# Esterase from Thalassospira: Mutant-by-Mutant Review of a Nanobody Binder

The target is an esterase from Thalassospira, and the binder is a nanobody. Residues are numbered sequentially along each chain as shown.

Target sequence: MAVLRDLVFIHSAGPQGGNSGSTGLISRLEEALGDEFHIIAPLMPDPERPDIDGWLAEIAKTVSQARSGAVLMGHSLGGSSILQYLARNPQIWRDNNRFAAVFSIAAPFWGLEDWEVTDFSLTEDELAILEGCRPMHFCHSKDDKIVGFAHCETYLQHFPQADQITLNDAGHALSDGDITALIQKIRIYA

Starting binder sequence: QVQLVESGGGLVQTGGSLRLSCAASGRTVSDLNMGWFRQAPGKEREFVSSILRFDGIIFYANSVKGRFTISRDNAKNTVYLQMNSLKAEDTAVYYCAADTKYRLRAESPSEFDYWGQGTQVTVSS

Co-folded model of the target and the binder:
């Protein structure tokens, strides 16, 4: 049996367990991909009062313990957080293929329309740094009622090199609905 | 154009309970960040509790954790503050507040655009 590629999954804000947050999506990924990827989903610190420094530190710790060539993935705030991590640490990924792929799922573009600017927002310099990040994927369901689909479109305007994975009925949580397109895209990197 | 009306204040003995209500109009309470603040005479308005738009993530001031519970009832378009184990230091005018931005947290008065008139809570020994 070949050694499984690591998949680092960064949770949404809020409770990390039961039927809340990213738990449903993680369960679906384990069911579909658990024989193809070693899925690592660290408990993020203070998930109901997230702090960018604490979240980036946990991402850095988890990445340091994962094997090179990992898939880096984040859902909602986790999707915004992995982009911040990459933008602030270009030395880790730019010249050595540290990550096989990056997946940002249902991620808010902080500062867009009614979304406040926060420490999780990307500056123009950070957006420019991320132009070199490949392969990059943005996954979003058109029926997401929490983070509107325009957020995904805004990311793609900044990153035309990125692949867009459009879902129709998975909502914000991706705990229900058809996520086959996402699963198939992740599987390319197994 | 969001309007908020608090009710349920009054006089209560130490150790007692009260439930405050905040009836909203102009927008659904689940589509608002909703908060409770309080102000005692001569003090600044202080955060009590909040519940975020849609996700319903809840914050409490440390002084009220375990004693107060925020909740919302979409059918009545109302947010509640259940106050148990009341203490003299809980005496204040309680204000309901609302805001429409998507936020990671909403705990500062400056983060809220809409305010109710306030309802007095007095805790006597």
């Amino acid at each position: 049996m070949a050694v499984l590629r690591d998949l680092v999954f960064i949770h949404s804000a809020g409770p990390q367990g039961g039927n809340s947050g990213s738990t449903g999506l993680i369960s679906r990924l384990e069911e579909a991909l658990g024989d193809e990827f070693h899925i690592i989903a660290p408990l993020m610190p203070d998930p109901e009062r997230p702090d960018i420094d604490g979240w980036l530190a946990e991402i850095a710790k988890t990445v340091s313990q994962a094997r090179s060539g990992a898939v880096l993935m984040g859902h909602s705030l986790g999707g915004s957080s992995i982009l911040q991590y990459l933008a602030r640490n270009p030395q880790i990924w730019r010249d050595n293929n540290r990550f096989a792929a990056v997946f940002s799922i249902a991620a808010p573009f902080w500062g867009l329309e009614d979304w406040e600017v926060t420490d999780f927002s990307l500056t123009e310099d950070e957006l420019a740094i991320l132009e070199g990040c490949r392969p990059m994927h943005f996954c979003h369901s058109k029926d997401d009622k929490i983070v509107g689909f325009a957020h995904c479109e805004t990311y793609l305007q900044h990153f035309p090199q990125a692949d867009q994975i459009t879902l129709n009925d998975a909502g914000h949580a991706l705990s229900d609905g058809d996520i086959t397109a996402l699963i198939q895209k992740i599987r390319i990197y197994a | 154009q969001v309007q908020l009306v608090e009710s349920g204040g009054g006089l209560v003995q130490t150790g007692g309970s009260l439930r405050l209500s905040c009836a909203a109009s102009g927008r659904t309470v689940s589509d608002l960040n909703m908060g409770w603040f309080r102000q005692a005479p001569g003090k600044e308005r202080e955060f009590v509790s909040s519940i975020l738009r849609f996700d319903g993530i809840i914050f409490y001031a440390n002084s009220v954790k375990g004693r107060f519970t925020i909740s919302r009832d979409n059918a009545k378009n109302t947010v509640y503050l259940q106050m148990n184990s009341l203490k003299a230091e809980d005496t204040a005018v309680y204000y309901c507040a609302a805001d429409t931005k998507y936020r990671l947290r909403a705990e500062s008065p400056s983060e809220f655009d809409y305010w109710g008139q306030g309802t007095q809570v007095t805790v006597s020994s």

Nothing here was tested at the bench: the structures and the effects on binding are all model predictions.

## 1. Y102L with L104W

The mutant carrying Y102L and L104W was predicted to bind the target far less avidly than the template, which stayed in place. Both residues sit in CDR3. The binder's Tyr102 had paired through its backbone with target Asp114 and Glu116 and packed on Asp114 and Trp115. Leu104 had packed on target Leu77, Trp110 and Phe120, with a backbone hydrogen bond to Glu116. The model could not place either new side chain reliably. Trp is much bulkier than Leu, which may have mattered, but the two mutations cannot be separated.

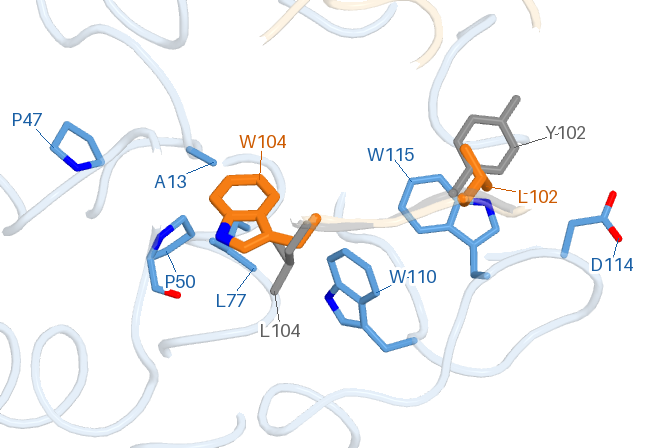
Y102L and L104W laid onto the earlier design's pose, with old side chains gray, new ones orange and target residues, including Leu77, Trp110, Asp114 and Trp115, blue. Here and below, any dashes link polar atoms that lie close in one sampled model; the discussion ignores those that don't recur across predictions.

## 2. E107S

E107S was predicted to be strongly unfavorable for binding, and the template was kept. Glu107, in CDR3, had formed a salt bridge with target Arg49. Ser107 had no dependable modelled position, so its contacts cannot be read. Ser is shorter and uncharged, so the loss of the negative charge facing Arg49 is the likely reason.

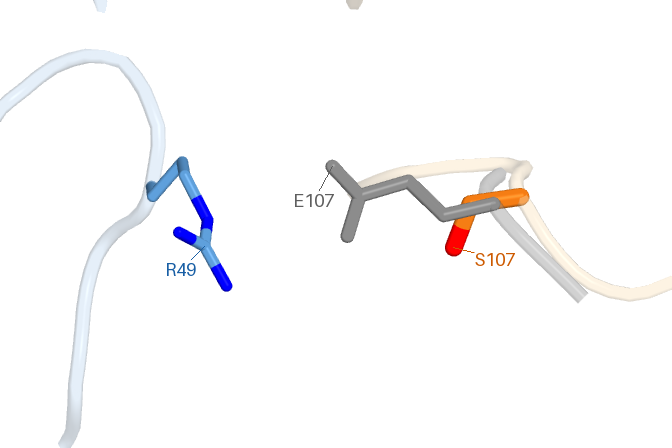
Close-up of E107S beside target Arg49.

## 3. D55E with K101I

Applied together to this binder, D55E and K101I were predicted to be beneficial for binding the target, and the double mutant became the template. In CDR2, Asp55 had made only marginal contact with target Ile146, whereas Glu55 hydrogen-bonded to Ser76 and His172. In CDR3, Lys101 had packed on target Glu116, and Ile101 packed on both Asp114 and Glu116.

Nearby, the binder's Phe54 gained packing on target Pro108 and Trp110, and Ile57 gained Ala13, while Leu104 lost its backbone hydrogen bond to Glu116. Glu keeps Asp's charge on a longer side chain, so reach may have helped at position 55. How much each mutation contributed is unknown.

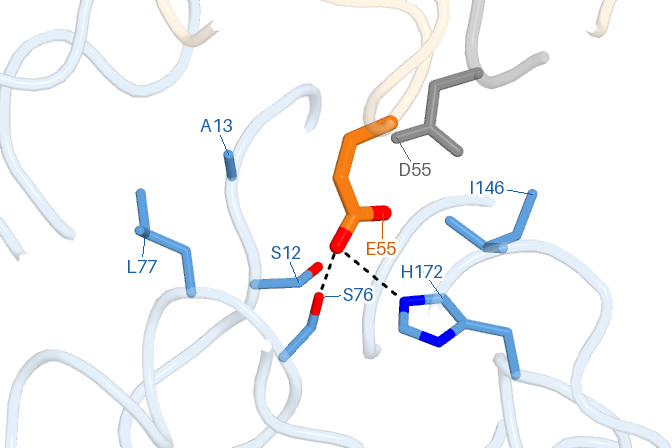
Close-up of D55E with target Ser76, Ile146 and His172 among the residues drawn.

## 4. Y102V

Introducing Y102V into the binder increased its predicted affinity for the target, and Val102 was carried forward. Tyr102 had packed on target Asp114 and Trp115, and its side chain had hydrogen-bonded to the backbone of Ile146. Val102 gave up that hydrogen bond and the packing on Asp114, but kept the packing on Trp115 and the backbone pairing with Asp114 and Glu116.

Elsewhere in the binder, Phe54 lost its contact with target Ile146 and Ile57 lost Ala13. The contacts became fewer, so they do not explain the gain. They show only that the backbone pairing did not depend on Tyr.

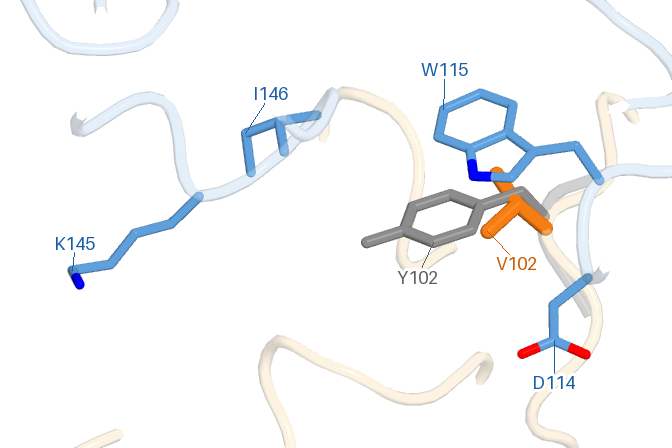
Close-up of Y102V with target Asp114, Trp115, Lys145 and Ile146.

## 5. L104Y

The L104Y variant was predicted to lose a large amount of affinity for the target, so Leu104 was retained. In the template, this CDR3 residue packed on target Leu77, Trp110, Thr118 and Phe120. Tyr104 kept the last three but exchanged Leu77 for Pro50. The binder's neighboring Arg105 also stopped packing on target Arg49, while Ile57 gained Ala13. Tyr is larger than Leu, and the site probably has little tolerance for the extra bulk.

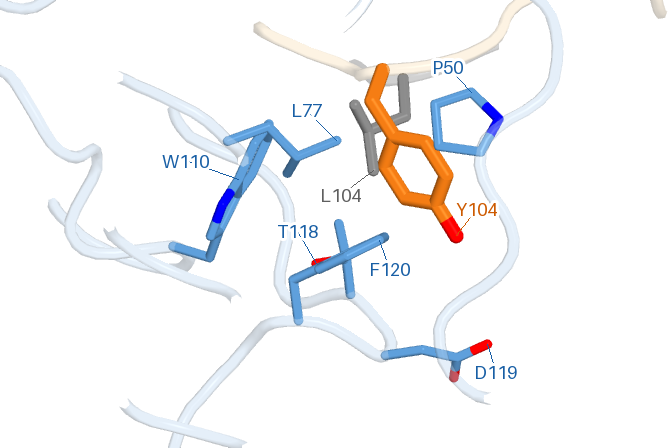
Close-up of L104Y with target Pro50, Leu77, Trp110, Thr118 and Phe120 among the residues drawn.

## 6. L104F

By the model's estimate, the L104F variant was likely to bind the target far less avidly than the template, which again stood. Phe104 packed on the same four target residues as Leu104: Leu77, Trp110, Thr118 and Phe120. The only listed loss was the binder's Ile101 coming away from target Glu116. That seems small beside the size of the predicted drop. Phe has no polar group to blame, so its larger, flat ring is the more plausible cause, though the contacts do not prove it.

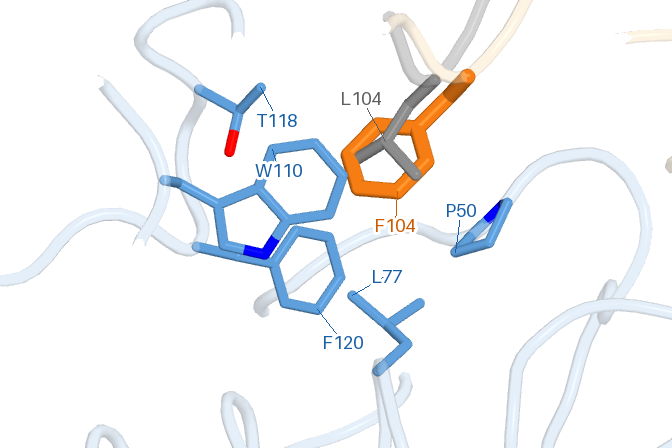
Close-up of L104F with target Pro50, Leu77, Trp110, Thr118 and Phe120.

## 7. R103N

The R103N mutant was predicted to bind the target far less avidly than the template, and it was not adopted. Arg103, in CDR3, had packed on target Glu116 and formed a salt bridge with it. The placement of Asn103 was too uncertain to assign contacts. Asn is polar but uncharged, so it cannot replace that salt bridge, which probably accounts for much of the loss.

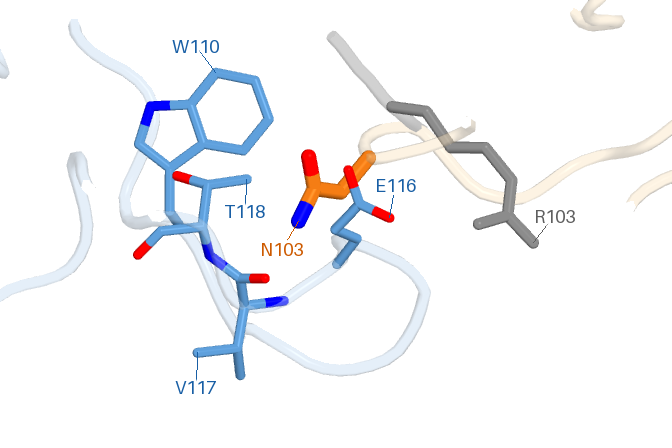
R103N laid onto the earlier design's pose, with target Trp110, Glu116, Val117 and Thr118.

## 8. E107D

E107D was predicted to be unfavorable for binding, and Glu107 stayed in the template. Glu107 had held a salt bridge with target Arg49, but Asp107 made no lasting contact with the target. The binder's Ile57 gained packing on Ala13, which did not make up the difference. Asp has the same charge on a shorter side chain, so insufficient reach is the likely explanation.

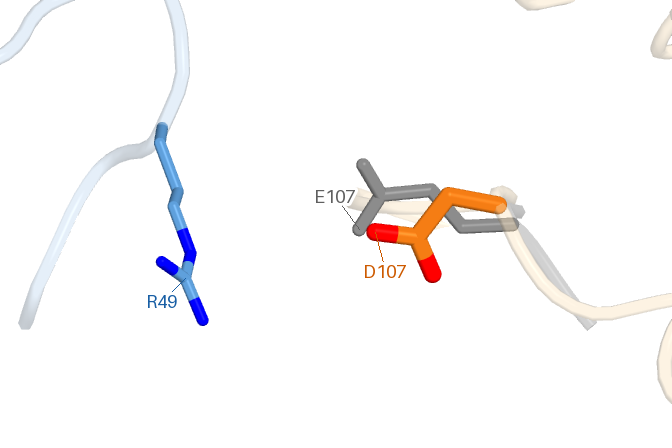
Close-up of E107D beside target Arg49.

## 9. I57L

Applied to this binder, I57L was predicted to be beneficial for binding the target, and Leu57 entered the template. Ile57, in CDR2, had packed on target Glu48. Leu57 kept that contact and added Ala13. The two side chains are equally greasy and have the same number of atoms, differing only in where they branch. The better predicted binding may therefore come from the added packing.

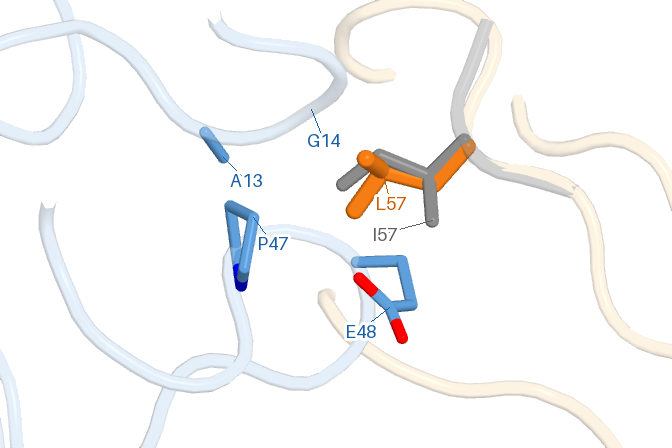
Close-up of I57L with target Ala13, Gly14, Pro47 and Glu48.

## 10. R103F

Introducing R103F into the binder decreased its predicted affinity for the target, so the template kept Arg103. Phe103 still packed on target Glu116 but could not form the salt bridge that Arg103 had made there. Two contacts appeared elsewhere: a salt bridge from the binder's Arg53 to target Asp114, and a backbone hydrogen bond from Leu104 to Glu116. Neither was enough to rescue the mutant. The missing positive charge opposite Glu116 is the likely reason.

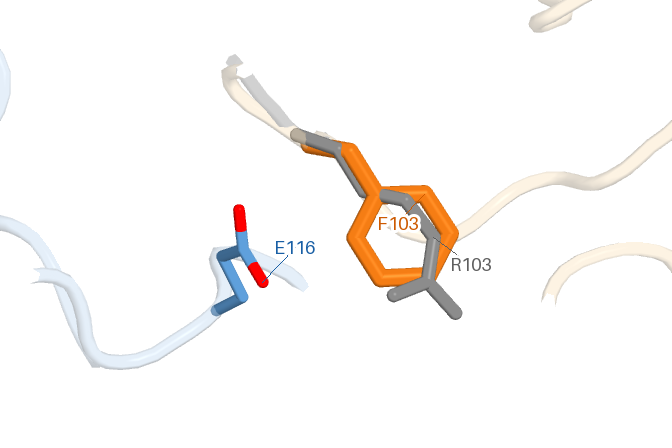
Close-up of R103F beside target Glu116.

## 11. R105F

The R105F variant was predicted to keep the affinity of the template, which was left unchanged. Arg105, in CDR3, packed on target Arg49 despite their like charges, and its side chain hydrogen-bonded to the backbone of Pro50. Phe105 kept the packing on Arg49 and lost the hydrogen bond. Removing two positive charges from close quarters may have offset that loss.

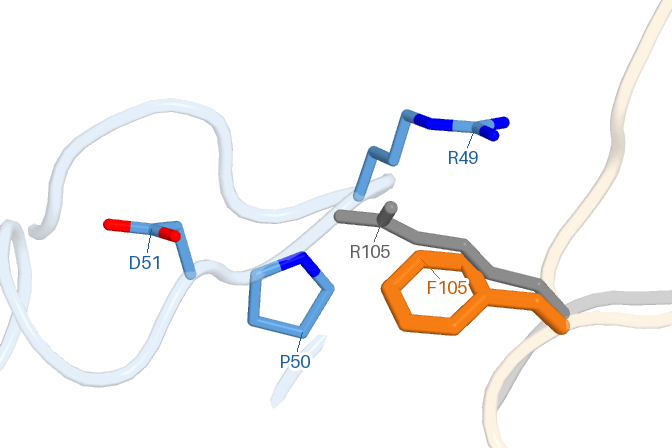
Close-up of R105F with target Arg49, Pro50 and Asp51.

## 12. L104Y, with Leu57 in the template

On the template that now carried Leu57, the L104Y variant was likely, according to the model, to bind the target less avidly, and Leu104 was kept. The drop was plain this time, not large. As before, Tyr104 packed on target Pro50, Trp110, Thr118 and Phe120 and gave up Leu77, and the binder's Arg105 lost its packing on Arg49. The extra bulk of Tyr remains a reasonable suspect.

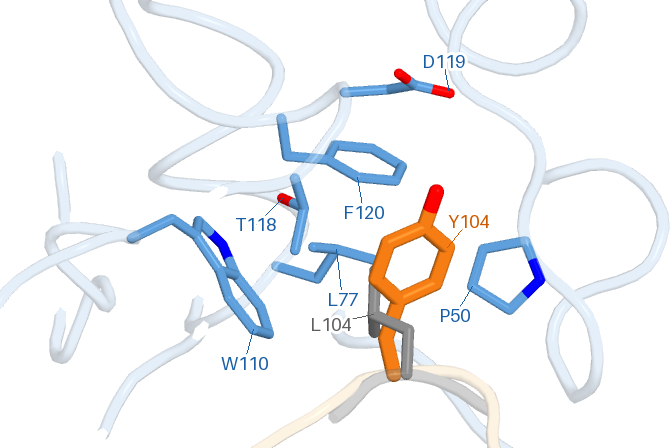
Close-up of L104Y on the Leu57 template, with target Pro50, Leu77, Trp110, Thr118 and Phe120 among the residues drawn.

## 13. R103V with R105N

The mutant carrying R103V and R105N was predicted to bind the target far less avidly than the template, and neither mutation was kept. The modelled binder moved to a different pose, in which neither Val103 nor Asn105 held a stable contact with the target. The binder's Ile101 also lost target Glu116, and Leu104 lost Leu77. Val cannot supply the positive charge that Arg103 offered Glu116, which probably contributed, but the pair cannot be untangled.

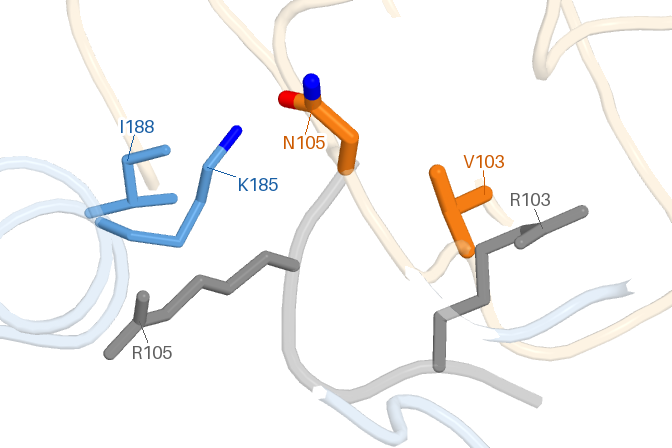
The old binder laid onto the new pose of the R103V and R105N mutant, with target Lys185 and Ile188.

## 14. R105L

R105L was predicted to be neutral for binding, and the template kept Arg105. Leu105 only grazed target Arg49 and lost the side-chain hydrogen bond to the backbone of Pro50. The binder's Arg53 gained a salt bridge with target Asp114. Relief from the like charges at Arg49, perhaps with help from that salt bridge, may have balanced the losses.

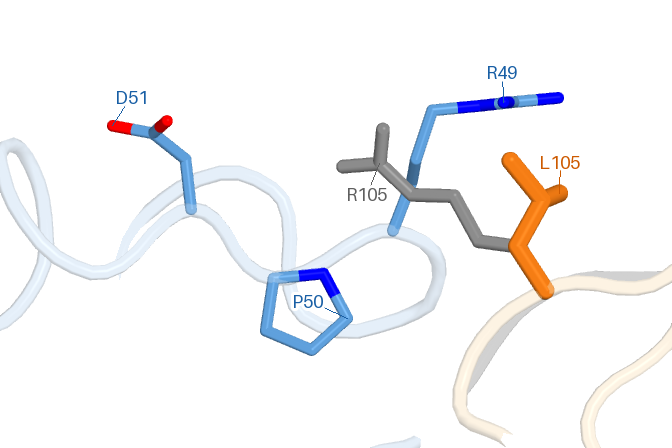
Close-up of R105L with target Arg49, Pro50 and Asp51.

## 15. L57W

Applied to this binder, L57W was predicted to be strongly detrimental to binding the target, so Leu57 remained. Leu57 had packed on target Ala13 and Glu48. Trp57 stayed on Ala13, moved onto Gly14 and lost Glu48. The binder's Leu104 also lost its packing on target Leu77, while Arg53 gained a salt bridge with Asp114. Trp is far larger than Leu and probably too big for this spot.

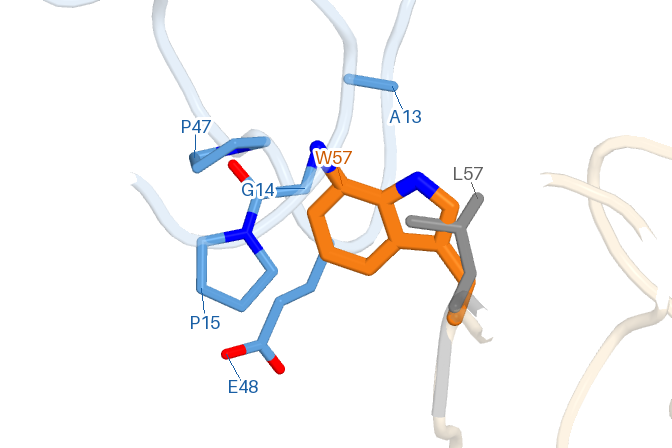
Close-up of L57W with target Ala13, Gly14, Pro15, Pro47 and Glu48.

## 16. N33D

Introducing N33D into the binder increased its predicted affinity for the target, and Asp33 joined the template. This CDR1 residue had no sustained contact with the target either before or after the mutation. Elsewhere in the binder, Glu55 gained packing on target Ala13, and Leu104 recovered its backbone hydrogen bond to Glu116 while losing Thr118. Those shifts may be part of the benefit, but the contacts do not show how Asp33 would cause them.

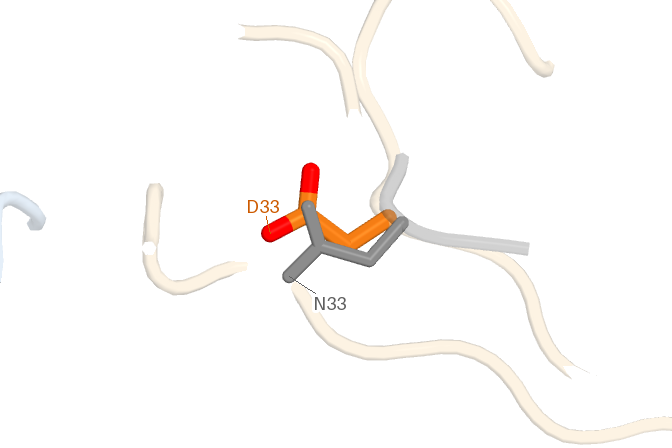
Close-up of N33D, where no target residue lies close enough to be drawn.

## 17. E55D

The E55D variant was predicted to lose affinity for the target, and Glu55 was retained. Asp55 preserved the hydrogen bonds to target Ser76 and His172 but lost the packing on Ala13. The binder's Leu104 also lost its backbone hydrogen bond to Glu116. With the charge unchanged, the shorter side chain is the probable cause.

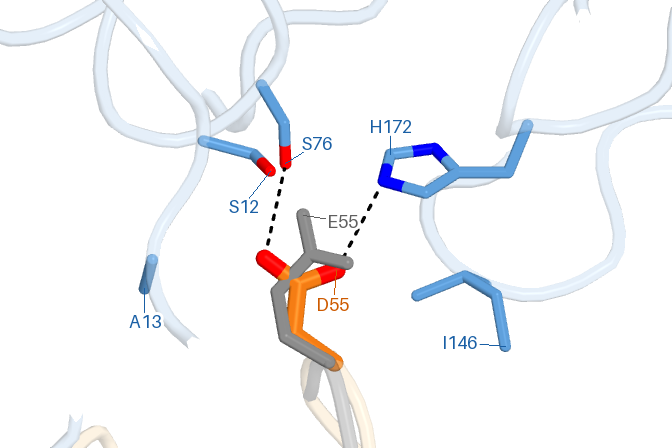
Close-up of E55D with target Ser12, Ala13, Ser76, Ile146 and His172.

## The final design

The best design was the template that came out of the N33D mutant. It carries N33D, D55E, I57L, K101I and Y102V, and its predicted binding is far better than that of the starting nanobody.

Final binder sequence: QVQLVESGGGLVQTGGSLRLSCAASGRTVSDLDMGWFRQAPGKEREFVSSILRFEGLIFYANSVKGRFTISRDNAKNTVYLQMNSLKAEDTAVYYCAADTIVRLRAESPSEFDYWGQGTQVTVSS

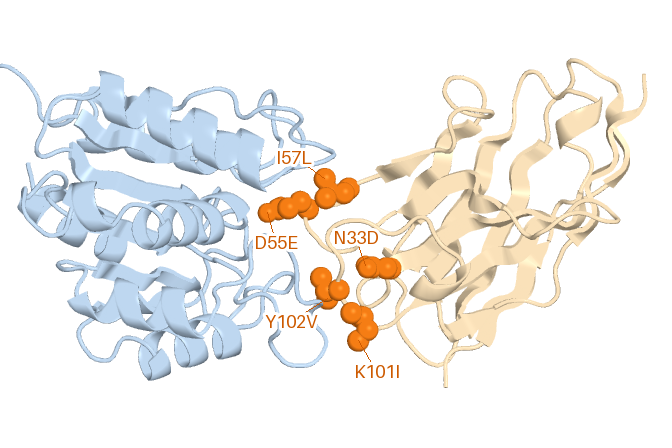
The whole final complex, with the target pale blue, the binder pale orange and the side chains that differ from the start shown as orange spheres.

## What this target wants from a binder

The predictions favor a CDR3 that combines well-placed charges with a compact greasy residue. Position 103 should be Arg, facing target Glu116: Asn and Phe both lowered predicted binding, as did Val when paired with R105N. Position 107 should be Glu, facing target Arg49, because Ser lacks the charge and Asp appears too short.

Position 104 should stay Leu, set among target residues such as Trp110 and Phe120. Phe and Tyr were both predicted to be worse there, and Trp fared badly alongside Y102L, so large aromatic side chains are best avoided. At position 102, Val was favored over Tyr, and the backbone pairing with target Asp114 and Glu116 survived the change. Ile101 packs on those same two residues, but it was tested only together with D55E, so its own value is unproven.

In CDR2, position 55 favors Glu, which hydrogen-bonds to target Ser76 and His172 and packs on Ala13. Returning to Asp lowered predicted binding. Position 57 favors Leu against target Ala13 and Glu48, and Trp should be avoided. Phe54 was never varied, but in the final model it packs on target Leu77, Pro108, Trp110, Trp115 and Val147, so it is sensible to preserve it.

Position 105 is more permissive: Arg, Phe and Leu were predicted to perform about equally, while Asn was tried only with R103V and remains unresolved. Asp33 is favored without touching the target, a reminder that contacts alone do not account for every predicted gain.